# Fitting a nanobody to an XRE-family regulator

How does a binder cover an oily patch that is ringed with charges? Nonpolar side chains gain from being hidden from water, while charged ones resist burial unless they find a partner. A site on a bacterial XRE-family transcriptional regulator poses this problem, with valine, leucine and isoleucine lying among acidic and basic residues. The structures and binding changes described here are a computer model's predictions, not experimental observations.

The target sequence, which may be one domain of the protein, is: MEIIVRLDVVLALRKRTGRDVAAEIGISEQNLSLLKSGKVKGIRFETLAKLCEVLDCQPGDLLEASPASSG

The starting nanobody is: QVQLQESGGGLVQAGGSLRLSCAASGGTDSPDLMAWFRQAPGKAREFAAGIFVEDGDTDYEDSVKGRFTISRDNAKNTMYLQMNSLKPEDTAVYYCAAFYDYRPPGSRRPRITAYWGKGTQVTVSS

In silico complex, binder last:
Amino acid sequence: MEIIVRLDVVLALRKRTGRDVAAEIGISEQNLSLLKSGKVKGIRFETLAKLCEVLDCQPGDLLEASPASSG
Amino acid sequence: QVQLQESGGGLVQAGGSLRLSCAASGGTDSPDLMAWFRQAPGKAREFAAGIFVEDGDTDYEDSVKGRFTISRDNAKNTMYLQMNSLKPEDTAVYYCAAFYDYRPPGSRRPRITAYWGKGTQVTVSS
């Protein structure tokens, strides 16, 4: 089971840039970039909540599980 | 429910070009955004390029900007990815995806529905 990070999709659908969103929620562009690439081991619930608020979305809009038995 | 079928993958030498296609069938609604994601060996699946269906606006991940071009033919209901100046690090399975942004008032469920193709392999040799 893998997690697909859809942050670039949500940013595009909300007409926002990663730079502006990172500044608004108080994280570095580097941390946001790691989230976009899926290289992080986790995301703090506080960060996730801020992303959902700023991007008008739910956690499941940002994160999708890739099923082990095919998709 | 929409179904997506990729084609055009293969083996190509560095510096070469490939054109991927994604044919969409089924479904009654047009997606809001269509996109290509890619998954390199041992890596997570990552956004590469997207196109807005309504106005044709495009968005690219930085590492492919200037080399990849996403486009869509509304008459054929087909999305394309023209990949030029290919590099070994572009080696990946490329997935076509369609995103529907459903926004009912007061919804507490995820509002963006994704449909995925099965993927097509692109291998770039040095």

Residues are numbered sequentially along each chain, without an antibody numbering scheme. The nanobody meets the target with its framework and its three variable loops, CDR1, CDR2 and CDR3. Every replacement is in the nanobody, and each variant is built on and compared with the best design so far.

## 1. What do L33N and P110R do to the starting design?

The modelled interaction gets stronger, and both replacements are carried forward. In CDR1, N33 rests against the target's V9 and L13, as the leucine did. In CDR3, the proline touched the target's G60, whereas R110 lies along the target's R14 and D56 and hydrogen-bonds to D56 through its own backbone.

Arginine's reach toward an acidic residue may outweigh the like charge of R14, but the two replacements cannot be credited separately.

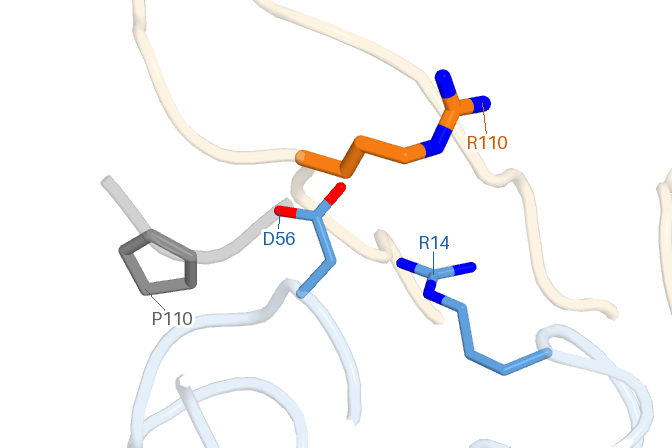
P110R beside the target's R14 and D56, with the old binder laid onto the new pose; old side chains are gray, new ones orange and target residues blue. Dashes in these pictures mark polar contacts in a single prediction; the discussion ignores those that don't recur across predictions.

## 2. How does the design respond to R111Y with A114I?

Predicted binding is much weaker, so neither is kept. R111, in CDR3, touched the target's Q58 and formed a salt bridge with its D61, while A114 only grazed the target's R6 and E64. The model cannot place the variant reliably. Tyrosine cannot supply the charge pair, and isoleucine adds nonpolar bulk near charged groups, so either could be responsible.

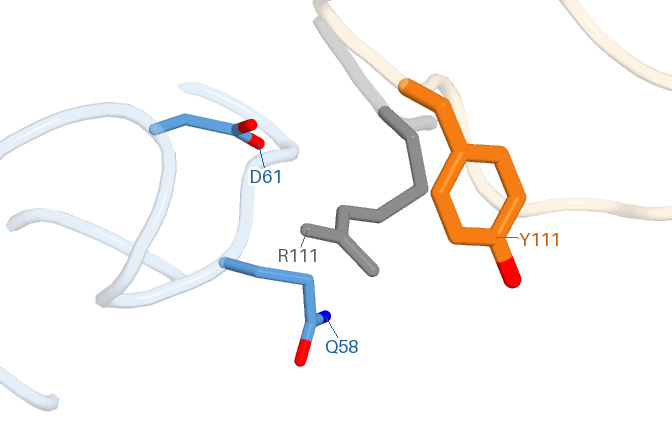
R111Y with the target's Q58 and D61.

## 3. What happens with D101N?

Computed binding goes down sharply, and D101 stays. This CDR3 aspartate touched the target's L13 and formed a salt bridge with its R14. Asparagine hydrogen-bonds to R14 but gives up the salt bridge and the L13 contact. Because the two side chains are nearly the same size, the negative charge is probably what matters.

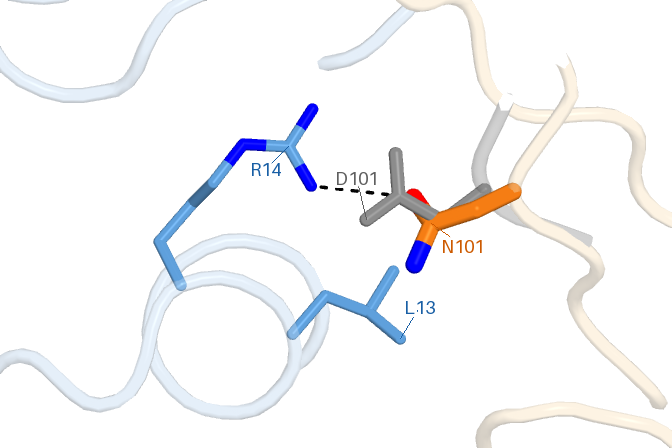
D101N with the target's L13 and R14.

## 4. Where do D59S and I112L lead?

The calculation disfavors this pair, and it is dropped. Serine at position 59, in CDR2, removes a like-charge encounter with the target's D8. In CDR3, L112 keeps the isoleucine's backbone hydrogen bonds to the target's R6 and D61 and still touches L13 and D61, but it loses V10. The neighboring R111 also loses its salt bridge to D61.

Moving a side-chain branch may spoil a close fit, although the serine's share in the result is unknown.

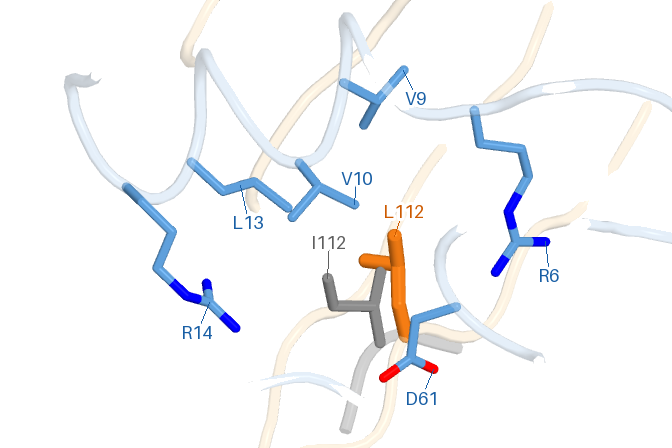
I112L among the target's R6, V9, V10, L13, R14 and D61.

## 5. What follows from F99Y with I112R?

These replacements are expected to reduce affinity greatly, and both are discarded. F99, in CDR3, sat against the target's V9, and I112 against its V10, L13 and D61. No trustworthy arrangement emerges for the variant. A hydroxyl and a positive charge are both costly to bury against nonpolar helix residues, which suggests a cause without singling out either replacement.

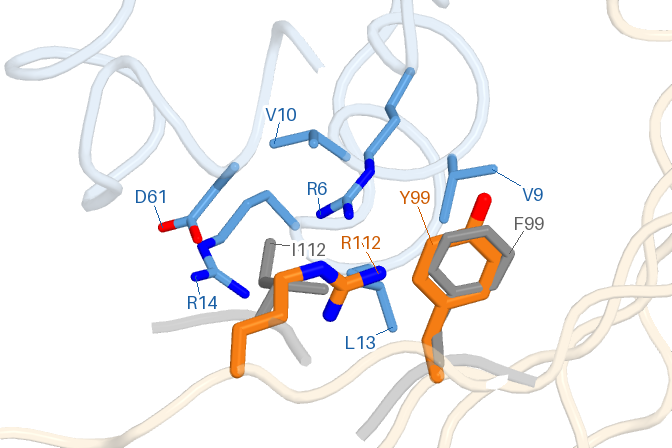
I112R and F99Y, laid onto the earlier design's pose, with the target's R6, V9, V10, L13, R14 and D61.

## 6. What does F99V do?

The modelled interaction gets far weaker, so phenylalanine remains. Valine still touches the target's V9 and now meets L13, but the whole nanobody shifts. Its framework F37 trades the target's I4 for D8, and N33 leaves V9. Nonpolar character alone seems insufficient here: the ring probably fills a space that sets how the nanobody sits.

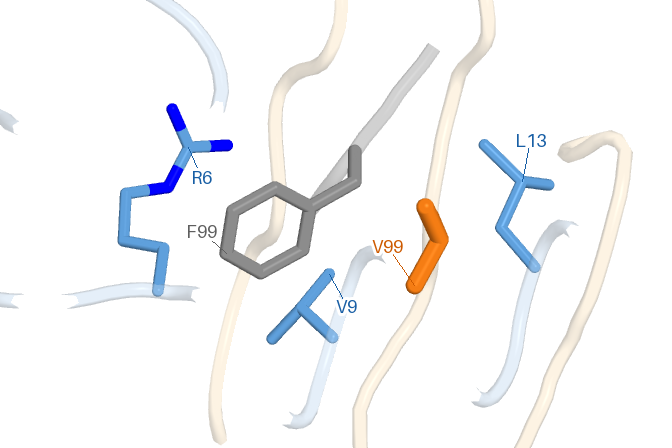
F99V with the target's R6, V9 and L13.

## 7. How does R109G fare?

Predicted binding is weaker, and the arginine is retained. From CDR3, R109 hydrogen-bonded to the backbone of the target's C52 and lay across D56, C57 and Q58. Glycine merely brushes Q58, and the adjacent R110 loses its backbone hydrogen bond to D56. Removing the side chain may both shrink the contact surface and loosen the loop.

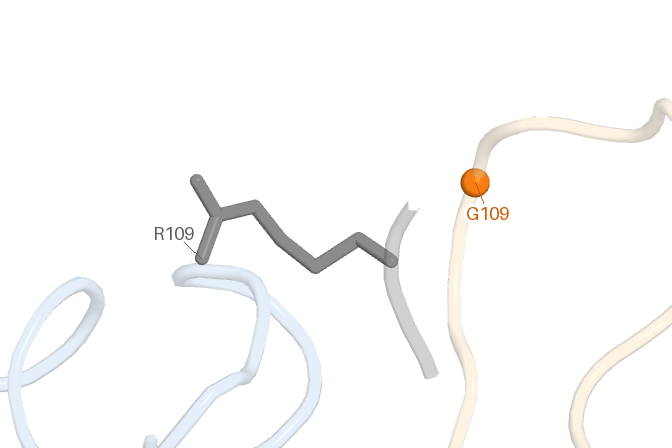
R109G, with the old binder laid onto the new pose and no target residue close enough to be drawn.

## 8. What is the effect of F52Q?

Computed binding goes up, and this variant becomes the best design so far. The CDR2 phenylalanine leaned on the target's L13 and K15. Glutamine keeps L13, gives up K15, and both touches A12 and hydrogen-bonds to its backbone.

Backbone carbonyls near a helix end often lack a partner within the helix. An amide can serve as that partner where a phenyl ring cannot, which plausibly explains the gain.

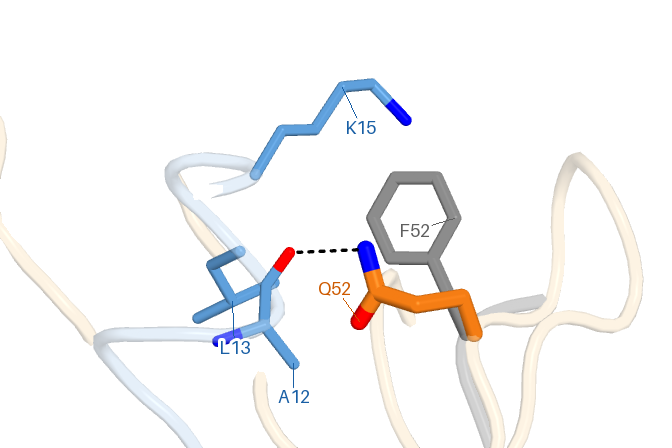
F52Q with the target's A12, L13 and K15.

## 9. What comes of D101N together with R110M?

The pair is strongly disfavored by the calculation and is set aside. N101 again offers the target's R14 a hydrogen bond in place of a salt bridge. M110 still touches the target's D56, but loses the backbone hydrogen bond and the contact with R14. Removing the like charge beside R14 brings no rescue, and since D101N was already very costly alone, methionine's own effect is unclear.

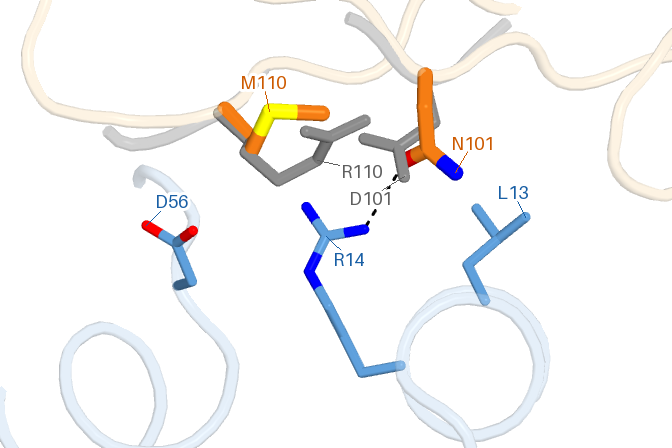
R110M and D101N with the target's L13, R14 and D56.

## 10. How do R103Y and A114E change things?

Predicted binding is far weaker, and neither replacement survives. Both CDR3 residues were marginal, with R103 skimming the target's D56 and A114 its R6 and E64, yet the model finds no dependable placement for the variant. The old contacts do not explain so large a loss. Repulsion from E64 or a disturbed loop shape is possible.

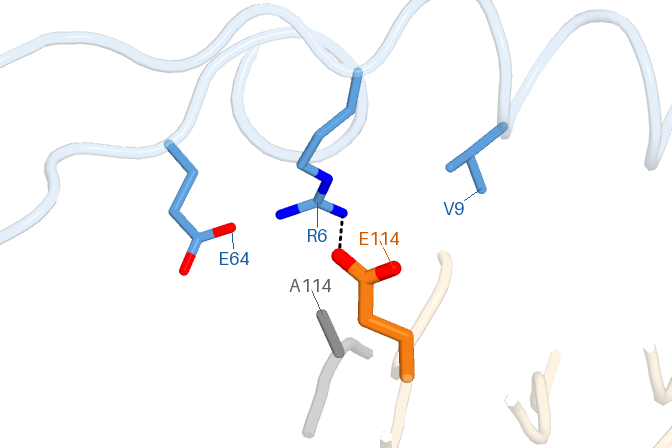
A114E with the target's R6, V9 and E64.

## 11. What about R108S with R109F?

Computed binding stays about level, and the best design so far is unchanged. R108 had only a glancing contact with the target's D56, and serine makes no lasting one. R109, which by now forms a salt bridge with the target's E53, gives way to a ring that keeps only the Q58 contact.

Set beside the glycine result, this hints that a substantial side chain matters more at 109 than a charge, though the accompanying serine clouds the comparison.

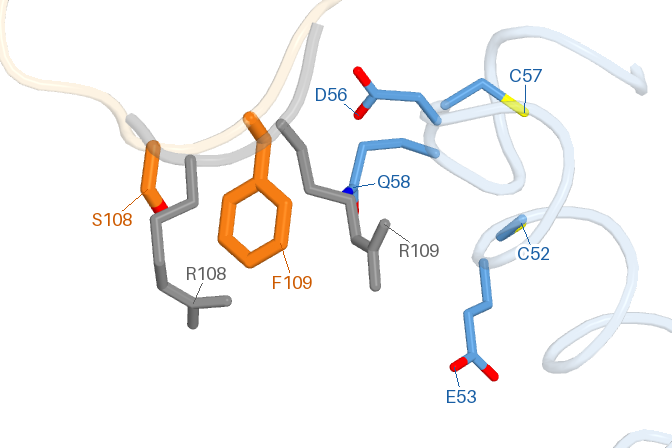
R109F and R108S with the target's C52, E53, D56, C57 and Q58.

## 12. What happens when F99R joins D101N?

The modelled interaction gets much weaker, and the variant is abandoned. F99 lay against the target's R6 and V9, and D101 paired with its R14. The new complex cannot be placed with confidence. Arginine would bring positive charge close to R6, but the known cost of D101N could account for the result by itself.

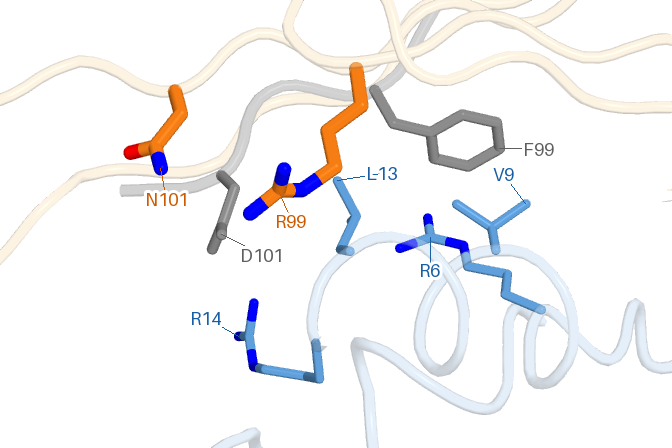
F99R and D101N, laid onto the earlier design's pose, with the target's R6, V9, L13 and R14.

## 13. How does the calculation treat D101I with R108K?

It disfavors them heavily, and neither is adopted. The model settles on no convincing binding position. Lysine preserves the charge at the peripheral position 108, whereas isoleucine at 101 might suit the target's L13 but cannot pair with its R14. The lost aspartate is the likelier cause, in keeping with D101N.

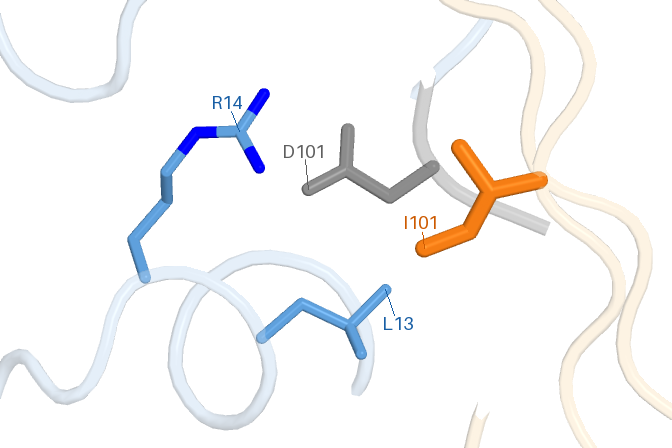
D101I with the target's L13 and R14.

## 14. What do R109G and R110P do together?

They are expected to reduce affinity sharply, so both arginines stay. G109 loses the target's E53 and Q58. The restored proline returns to the target's G60, leaving R14 and D56, and new bonds from R111 to D56 and D61 evidently do not compensate.

The drop exceeds that of R109G alone. This suggests that R110 contributes, although the earlier comparison predates F52Q.

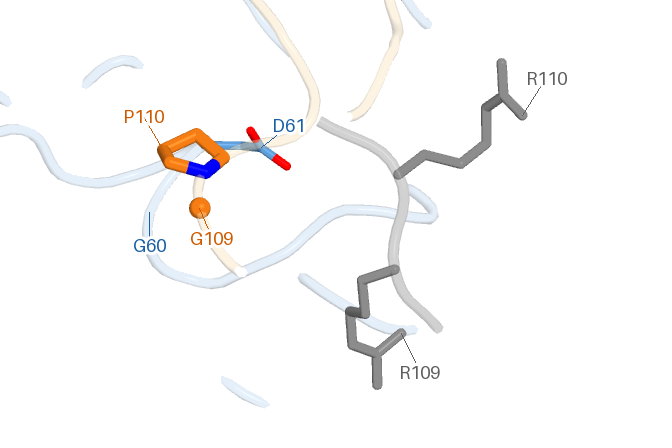
R110P and R109G with the target's G60 and D61, the old binder laid onto the new pose.

## 15. Where do D59E and F99W leave the design?

Computed binding goes down steeply, and the pair is not kept. E59 remains near the like charge of the target's D8, and W99 touches R6 and V9 as phenylalanine did. Elsewhere, Q52 loses the target's L13, and R110 stops resting on its R14. These modest changes do not fully explain the result, though the larger ring may nudge the surfaces apart.

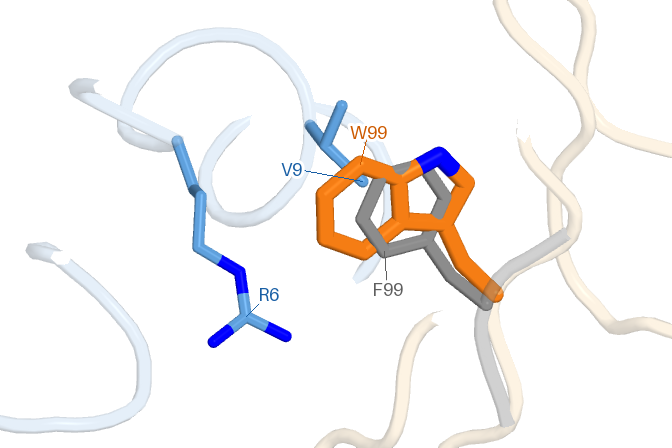
F99W with the target's R6 and V9.

## 16. What does F99K bring?

Predicted binding is much weaker, and F99 stays once more. With lysine replacing the ring that covered the target's R6 and V9, no reliable complex is modelled. This replacement comes alone, so the loss belongs to position 99. A flexible, positive side chain is probably a poor match for a nonpolar surface next to an arginine.

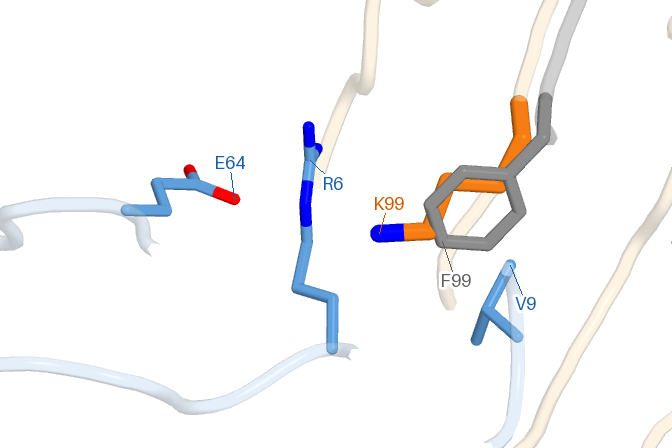
F99K with the target's R6, V9 and E64.

## 17. How do N33F and R103G play out?

The modelled interaction gets stronger, and both enter the best design so far. F33 covers the target's V9 and L13, as asparagine did, and extends to A12. G103 gives up a faint contact with the target's D56. Meanwhile, the nanobody's D57 gains a salt bridge with the target's K15, and G106 a backbone hydrogen bond to D56, although Q52 and D101 lose touch with L13.

The ring may cover the nonpolar helix face better, and glycine may let CDR3 settle differently. Their contributions cannot be separated.

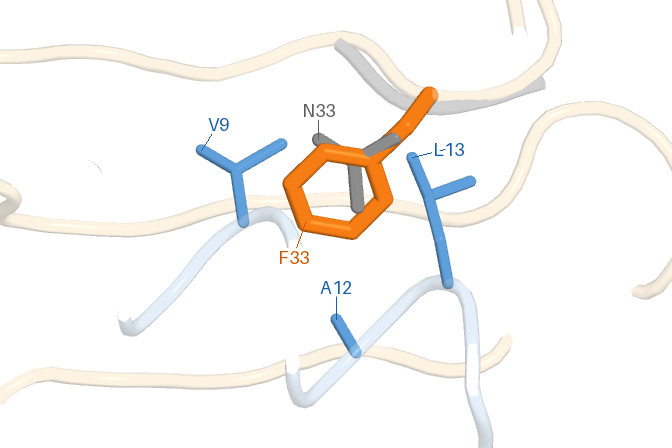
N33F with the target's V9, A12 and L13.

## 18. What results from F99N with R110T?

The calculation strongly disfavors the combination, and it is left behind. N99 keeps the target's V9 but loses R6. R110 lay along the target's R14 and formed a salt bridge with its D56, whereas the short threonine only brushes Q58 and D61. Both replacements give up contacts, and either could drive the loss.

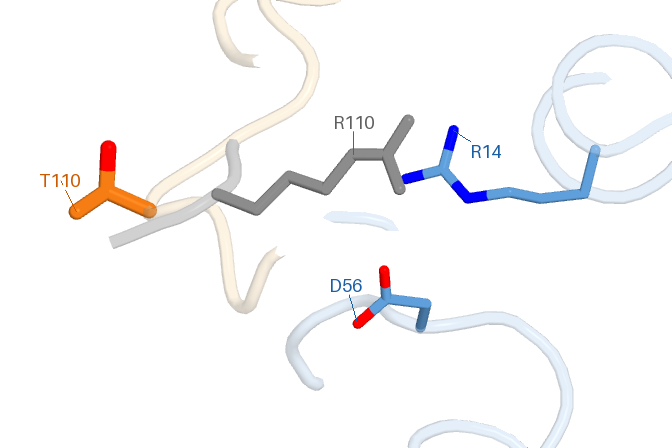
R110T with the target's R14 and D56.

## What does this target want from a binder?

The best design overall is variant 17, which differs from the start by L33F, F52Q, R103G and P110R. Its predicted binding is far stronger than the starting nanobody's, and its interface is modelled with confidence.

Its sequence is: QVQLQESGGGLVQAGGSLRLSCAASGGTDSPDFMAWFRQAPGKAREFAAGIQVEDGDTDYEDSVKGRFTISRDNAKNTMYLQMNSLKPEDTAVYYCAAFYDYGPPGSRRRRITAYWGKGTQVTVSS

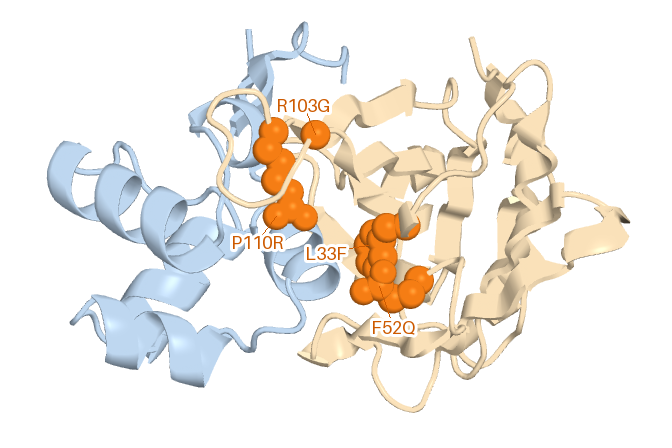
The whole final complex, with the target pale blue, the binder pale orange and the side chains that differ from the start as orange spheres.

At the center, the predictions favor well-fitted nonpolar side chains against the target's V9, V10, A12 and L13, supplied by the nanobody's F33, F99 and I112. Phenylalanine at 99 fares better than every alternative tried, although only valine and lysine were tested alone. I112 also holds the target's R6 and D61 through backbone hydrogen bonds. The framework, never varied here, extends the contact: F37, R45 and W116 meet the target's I4, F47 meets D8 and V9, and Q39 and W116 hydrogen-bond to E2 and E64, respectively.

Around the rim, the predictions favor matched polar partners. These include a negative charge at 101 for the target's R14, glutamine at 52 for the backbone of A12, and probably arginine at 110 for D56. The nanobody's D55 and D57 also pair with the target's K15. Position 109 seems to benefit from a sizeable side chain, while 103 needs none in the final design.

The calculations argue against neutralizing D101, shrinking F99 or giving it a charge, and stripping position 109 to glycine. They also suggest caution at 111, 112 and 114, where every replacement tried came in a pair with weaker predicted binding.